# Nanobody substitutions at the surface of a Xanthomonadales alpha/beta hydrolase

The target is an alpha/beta hydrolase from Xanthomonadales, possibly a single domain of the full protein. The site is formed mostly by helices and loops, and mixes hydrophobic side chains with polar ones. The binder is a 117-residue nanobody.

Target sequence: MRGFAMGMLARRFQAAGFRTKVFEYASLAHGADRSAERLGESLRQLSDGGGAVHLVGHSLGGLVALLATVDQSLPGRTICLGSPLLGSEAARRVAKFASWTMGESGDRLIAGLDHWRGPREVGVIAGRLPYGLAQVLGGFGDDNDGTVRVAETQLPGIQDHLVLPASHSGLVFSQDVANASVGFLRTGRFAFGSR

Starting nanobody: QVQLQESGGGLVQAGGSLRLSCKASGIPLIGADVTWYRQAPGKERELVALIDEARQTSTVDSVKGRFTISRDNVQNTVYLEMNNLKPEDTAVYYCNALFELFGIDYWGQGTQVTVSS

Computed backbone of the complex, before any changes:
Amino acid sequence: MRGFAMGMLARRFQAAGFRTKVFEYASLAHGADRSAERLGESLRQLSDGGGAVHLVGHSLGGLVALLATVDQSLPGRTICLGSPLLGSEAARRVAKFASWTMGESGDRLIAGLDHWRGPREVGVIAGRLPYGLAQVLGGFGDDNDGTVRVAETQLPGIQDHLVLPASHSGLVFSQDVANASVGFLRTGRFAFGSR
Amino acid sequence: QVQLQESGGGLVQAGGSLRLSCKASGIPLIGADVTWYRQAPGKERELVALIDEARQTSTVDSVKGRFTISRDNVQNTVYLEMNNLKPEDTAVYYCNALFELFGIDYWGQGTQVTVSS
Repeated sequence: MRGFAMGMLARRFQAAGFRTKVFEYASLAHGADRSAERLGESLRQLSDGGGAVHLVGHSLGGLVALLATVDQSLPGRTICLGSPLLGSEAARRVAKFASWTMGESGDRLIAGLDHWRGPREVGVIAGRLPYGLAQVLGGFGDDNDGTVRVAETQLPGIQDHLVLPASHSGLVFSQDVANASVGFLRTGRFAFGSR
Repeated sequence: QVQLQESGGGLVQAGGSLRLSCKASGIPLIGADVTWYRQAPGKERELVALIDEARQTSTVDSVKGRFTISRDNVQNTVYLEMNNLKPEDTAVYYCNALFELFGIDYWGQGTQVTVSS
């Protein structure tokens, strides 16, 4: 399923003139930090051809993308879609009774980051349709995509932030998200209609 | 323990109908993207239908209009309604539940669907 959903997003970037490659996690055997090391190695290889290599990460993948690029200056922009960059309340609640379901990324998901200090310009898109895991975890009480709160995506130091009417998985399927993402990759700002 | 269990498969005549179920235990499906796959003998596994946490659905063209995916979050179950079945729908049908936040998915064991002419 991850490959199918990311393939749809990749086709939209391809239609906008980007060449795309999907980076997949092997399994639960790798935590977020180890996945970031592997992504960093792939980025160095791709950058040998010259030019910028952009990153788009969904959910945990956005956190992985930031971890992979915080200490390296290879050119490109990064977009995080519905990523709990400041830490995940959903992950914290699951850890109380079902931590085995979180895999090795659980501690990083709970902790998050405090500030973006890497060289890349980072854009973040959050969703505000609250359908998902939060419905059985007791809700959040503020804008969220059903899994990740908007507040959890507002990492200090990022270049731009946008909220759209999408659920957590809906961020990957949304044409509006894809269009805004293309705008950010091109200009460093989200190209939303009110501009 | 997290477990997905498919049921509802069997032998049916062409033009018939079946309803597959994917019931989860050990984790609520409400936060998952659930996908039905199928694999016929000698062929690669292929996606059939998907439903996300907001109940948005997608189906492949070969089953569009014949198969409907739905979810019942109270029963922790996802269904595949299969109508107007054809012999080429014969396969083992698998359920996959993906939890994007954790980067983890779970698979069921599969249920056989056989459509005779």

All structures and binding effects described here are computed predictions, and none has been measured. Numbering runs sequentially along each chain and follows no antibody scheme. Each round modifies the template, meaning the best design so far.

At the start, the nanobody's CDR1 loop reaches target Met1, Thr101 and Val136, while CDR2 lies by target Tyr131 and Ser169. CDR3 meets a surface that includes target Arg2, Ser59 and Met102.

## CDR2 and CDR1 around target Phe173 and Val136

Round 1 tests D52L in CDR2, and the predicted effect is positive. Binder Asp52 only grazes target Ser167, Ser169, Gly170 and Phe173, whereas leucine settles against Ser169 and Phe173. A nonpolar side chain probably suits the aromatic ring better than a carboxylate, which is costly to shield from water. Elsewhere, binder Val2 gains contact with target Trp100, and binder Leu50 with target Phe4. D52L enters the template.

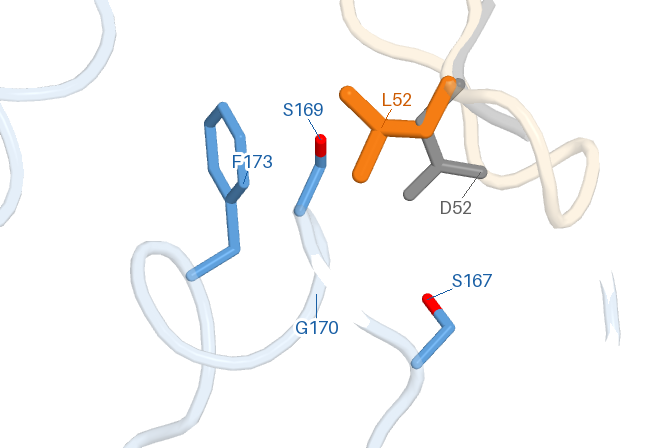
D52L is shown with the old side chain in gray, the new one in orange, and target Ser167, Ser169, Gly170 and Phe173 in blue. These views use one predicted model apiece and draw its polar contacts as dashes; some don't hold up in repeat predictions, and the text doesn't count them.

Round 2, I27L+I30N in CDR1, has a neutral predicted effect. Binder Leu27 meets target Thr101 just as isoleucine does. Binder Asn30 keeps target Val136 but loses Gln135, while binder Tyr106 gains a hydrogen bond to the backbone of target Thr101. These small changes may offset one another, and the template stays as it is.

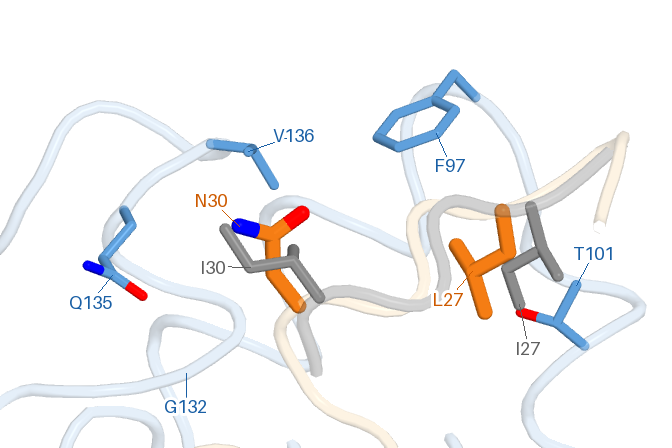
I27L+I30N is shown near target Thr101, Gln135 and Val136.

For L50M in round 3, the predicted effect is also neutral. Both leucine and methionine at this CDR2 position rest against target Met1, Phe4 and Phe173, so this hydrophobic patch appears to accept either. The template keeps Leu50.

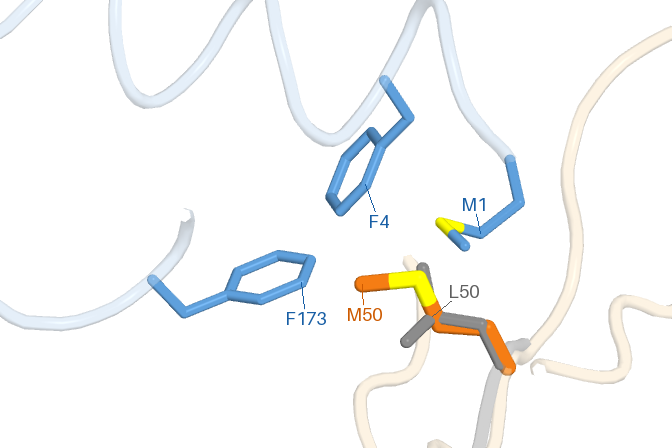
L50M is shown with target Met1, Phe4 and Phe173.

## CDR1 and CDR3 along the target helices

Round 4 introduces G31R+G103Q, with a strongly negative predicted effect. In the template, CDR1 Gly31 skims target Gly132 and Leu133, and the backbone of CDR3 Gly103 hydrogen-bonds to target Arg2. The variant cannot be placed reliably on the target, so its contacts are unknown. Replacing glycine can crowd an interface or strain a loop, but neither substitution can be singled out here. Both are dropped.

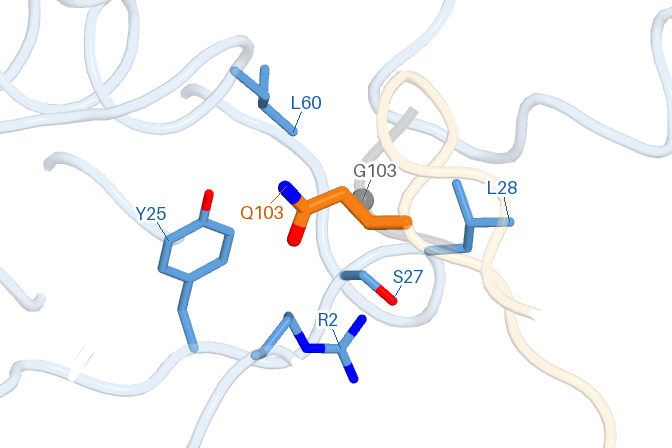
G103Q is shown near target Arg2, Tyr25, Ser27, Leu28 and Leu60.

In round 5, the predicted effect of F102V is negative. Binder Phe102, in CDR3, sits among target Ala91, Val94, Met102 and Leu109, of which valine reaches only Met102 and Leu109. Neighboring binder Leu101 picks up target Ala91 but loses its backbone hydrogen bond to target Ser59. The smaller side chain probably underfills this hydrophobic pocket, and Phe102 stays.

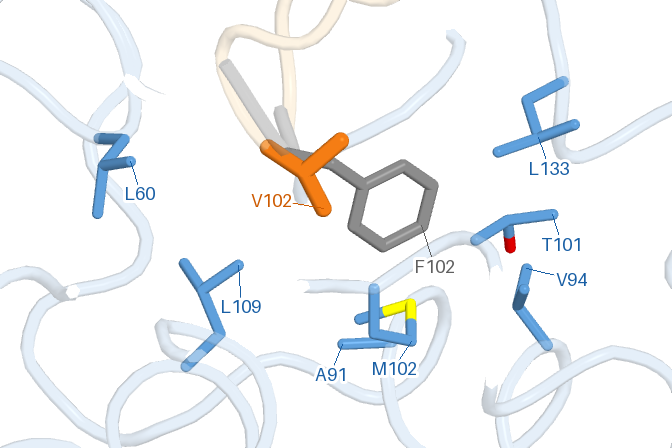
F102V is shown among target Ala91, Val94, Met102 and Leu109.

Round 6 combines I30Y+F102Y and gives a negative predicted effect. Binder Tyr30 preserves the contacts with target Gln135 and Val136. Binder Tyr102 keeps target Met102 and Leu109 but loses Ala91 and Val94, and binder Val2 leaves target Trp100. A hydroxyl may sit poorly in the nonpolar pocket, although the paired change leaves the cause open. Neither substitution is kept.

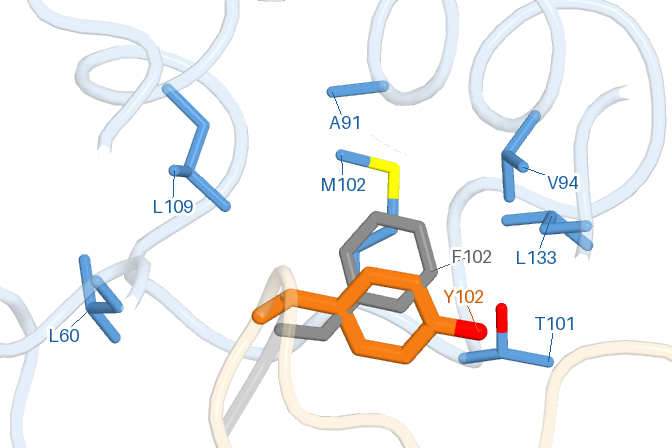
F102Y is shown with target Ala91, Val94, Met102 and Leu109.

## CDR2 beside target Ser169

E53Y, in round 7, has a strongly negative predicted effect. Binder Glu53 lies against target Gly132 and hydrogen-bonds to target Ser167 and Ser169, including the Ser169 backbone. With tyrosine, no dependable arrangement of the complex emerges. A rigid ring may be too bulky for this polar spot, and the template is unchanged.

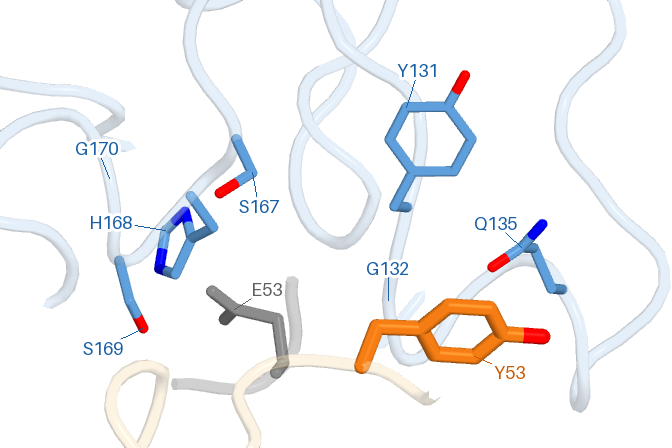
E53Y is shown near target Tyr131, Gly132, Ser167 and Ser169.

Round 8 tries L52F, and the predicted effect is negative. Phenylalanine still meets target Phe173 but gives up leucine's contact with target Ser169. Shape therefore seems to matter here as well as hydrophobicity. Leu52 remains in the template.

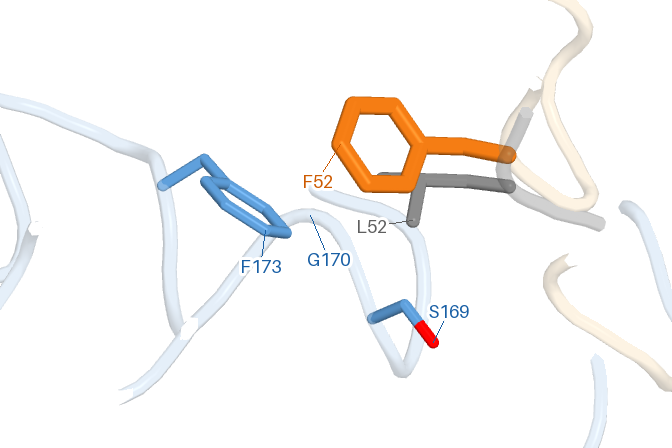
L52F is shown beside target Ser169, Gly170 and Phe173.

With E53F in round 9, the predicted effect is strongly negative. Phenylalanine cannot make glutamate's hydrogen bonds to target Ser167 and Ser169, and the modelled complex is too uncertain to show new contacts. Since tyrosine fares similarly, the shared ring is a likelier problem than the hydroxyl. The substitution is discarded.

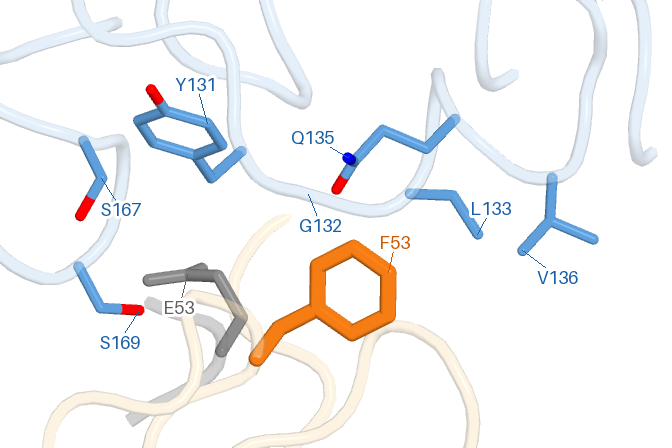
E53F is shown with target Tyr131, Gly132, Leu133, Ser167 and Ser169.

## The loops near target Leu28, Tyr25 and Leu133

Round 10 makes the CDR3 substitution I104L, whose predicted effect is neutral. Isoleucine touches target Leu28 and Met102, while leucine touches only Leu28. The lost contact apparently contributes little, and the template retains Ile104.

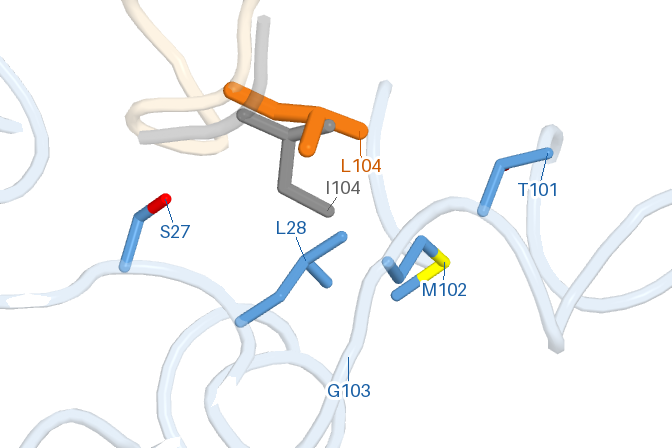
I104L is shown near target Ser27, Leu28, Thr101 and Met102.

In round 11, G31Q produces a strongly negative predicted effect. Glutamine presses against target Leu133, which glycine only brushes. Meanwhile, binder Val2 loses target Trp100, and binder Gly103 loses its backbone hydrogen bond to target Arg2. These losses outside CDR1 suggest that the added bulk shifts how the nanobody sits. Gly31 stays.

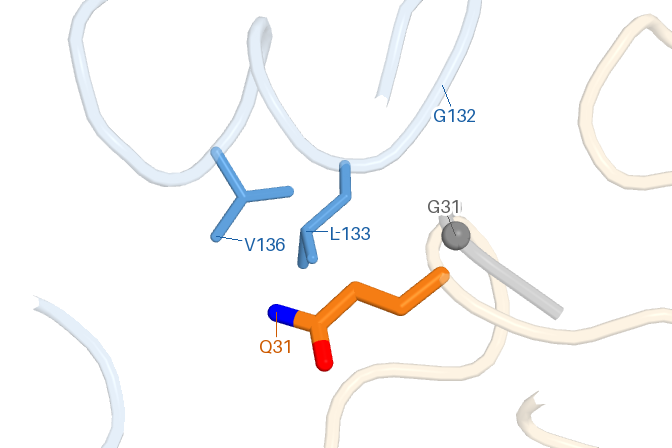
G31Q is shown beside target Gly132, Leu133 and Val136.

Round 12 tests G103E, and its predicted effect is positive. In place of glycine's backbone bond to target Arg2, glutamate hydrogen-bonds to target Tyr25 and lies along Tyr25, Ser27 and Leu60. Binder Glu100 gains a hydrogen bond to target His58 and contact with target His168, while binder Glu100 and Leu101 both lose their backbone bonds to target Ser59. The new side chain seems to fill available space and find a polar partner, outweighing those losses. G103E joins D52L in the template.

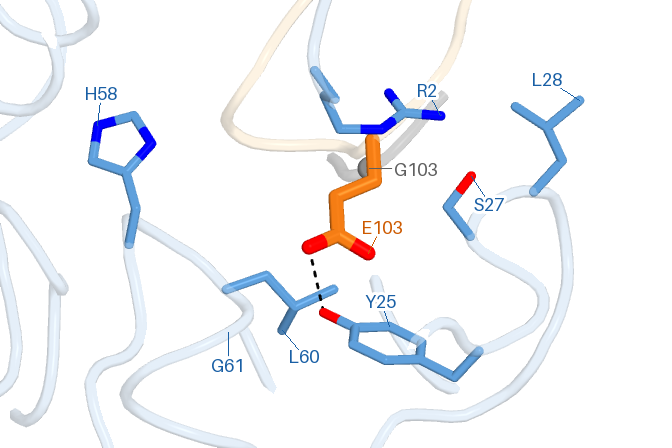
G103E is shown with target Arg2, Tyr25, Ser27, His58 and Leu60.

For E53Q+E100V in round 13, the predicted effect is positive. Binder Gln53 stays against target Gly132 but trades the hydrogen bonds with target Ser167 and Ser169 for a bond to the backbone of target Leu133. In CDR3, Val100 keeps target His168 and gives up glutamate's contacts with target Arg2 and His58. Binder Pro28 gains contact with target Val136, and binder Glu103 loses target Ser27.

Removing charges may lower the cost of burying these positions, but neither substitution can be credited alone. The serine bonds do appear dispensable in this context, which supports bulk as the trouble with rings at binder position 53. Both substitutions are carried forward.

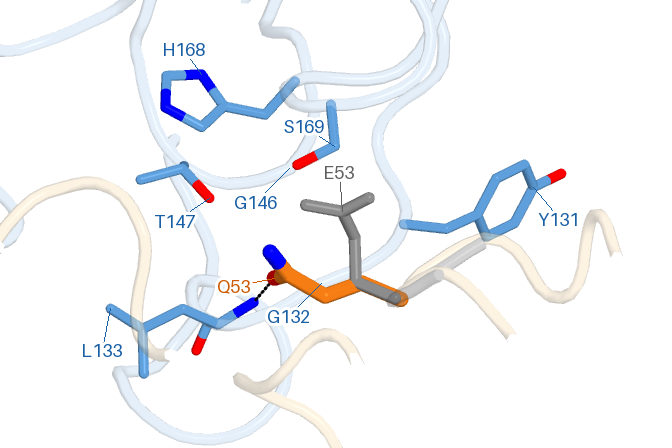
E53Q is shown near target Gly132, Leu133, His168 and Ser169.

## CDR1 and CDR2 from target Leu133 to Gly170

Round 14 tries G31A, with a negative predicted effect. Alanine makes firmer contact with target Leu133 than glycine does, but binder Ile30 loses target Val136. Even a methyl group seems to crowd this position, consistent with the larger penalty for glutamine. The template keeps Gly31.

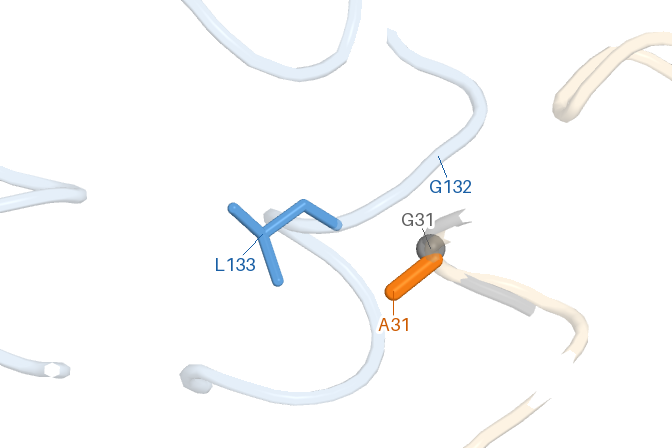
G31A is shown beside target Gly132 and Leu133.

The predicted effect of I30R, in round 15, is neutral. Arginine lies against target Gln135 and Val136 as isoleucine does, perhaps using its aliphatic stem while the charge stays in water. It is not adopted.

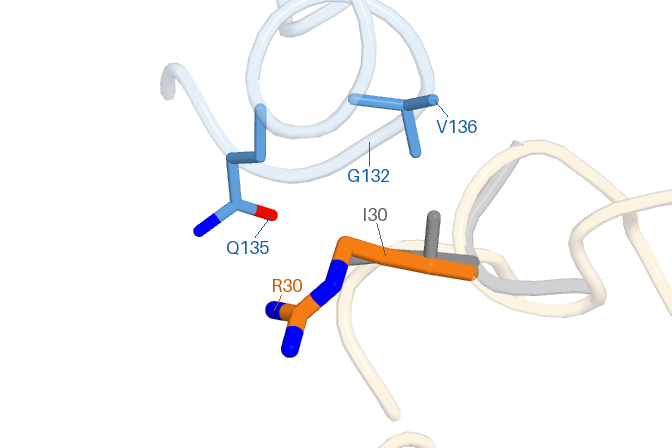
I30R is shown with target Gly132, Gln135 and Val136.

Round 16 pairs I30M+L52W, and the predicted effect is strongly negative. Binder Met30 preserves the contacts with target Gln135 and Val136. Binder Trp52 keeps target Ser169 and Phe173 and adds Gly170, but binder Gln53 loses its bond to the backbone of target Leu133. Given the tolerance at position 30 and the result for L52F, tryptophan's bulk is a plausible cause, though it is not tested alone. The pair is dropped.

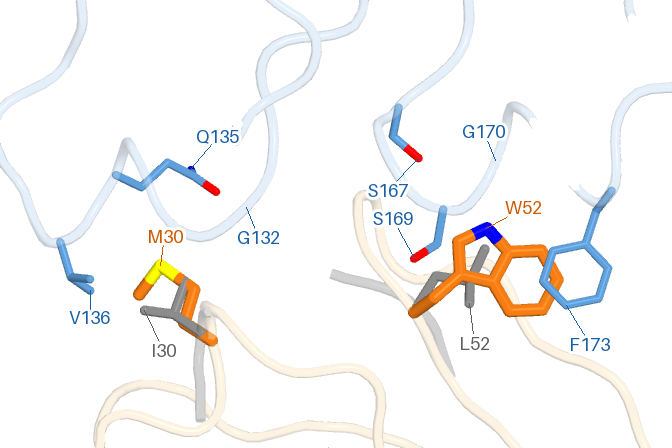
I30M+L52W is shown near target Gln135, Val136, Ser169, Gly170 and Phe173.

In round 17, Q56E in CDR2 has a neutral predicted effect. Glutamine is only marginally in contact with target Ser167, as glutamate is with target Gly170, and binder Ile104 gains contact with target Thr101. Position 56 seems too peripheral for the charge to matter, and the template is unchanged.

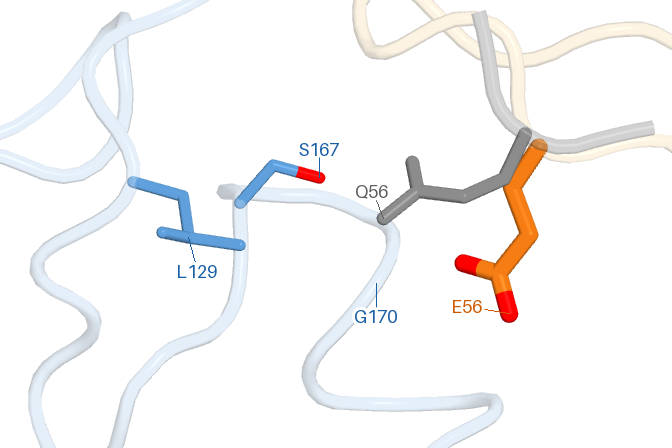
Q56E is shown with target Leu129, Ser167 and Gly170.

## The whole interface

The best design carries D52L+E53Q+E100V+G103E. Relative to the starting nanobody its predicted effect is strongly positive, and its interface is modelled with confidence.

Final nanobody: QVQLQESGGGLVQAGGSLRLSCKASGIPLIGADVTWYRQAPGKERELVALILQARQTSTVDSVKGRFTISRDNVQNTVYLEMNNLKPEDTAVYYCNALFVLFEIDYWGQGTQVTVSS

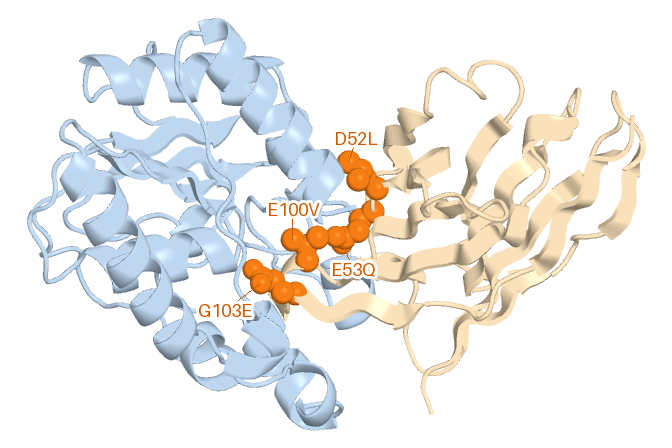
The final complex is shown with the target in pale blue, the binder in pale orange, and the side chains that differ from the start as orange spheres.

The predictions favor a CDR3 that places Phe102 among target Ala91, Val94, Met102 and Leu109, and extends Glu103 toward target Tyr25 and Leu60. In CDR2 they favor a medium-sized aliphatic residue, Leu52, against target Phe173. Uncharged binder Gln53 and Val100 are favored as a pair, the first bonding to the backbone of target Leu133 and the second touching target His168. Binder Asp33, Tyr37, Leu47 and Leu98 engage the target's N-terminal residues in both the starting and final models, though their preferences are untested.

Binder position 30 appears tolerant, and the modest changes tried at 27, 50, 56 and 104 offer no predicted gain. The predictions favor keeping glycine at binder position 31, and avoiding aromatic rings at 52 and 53 and a small side chain such as valine at 102.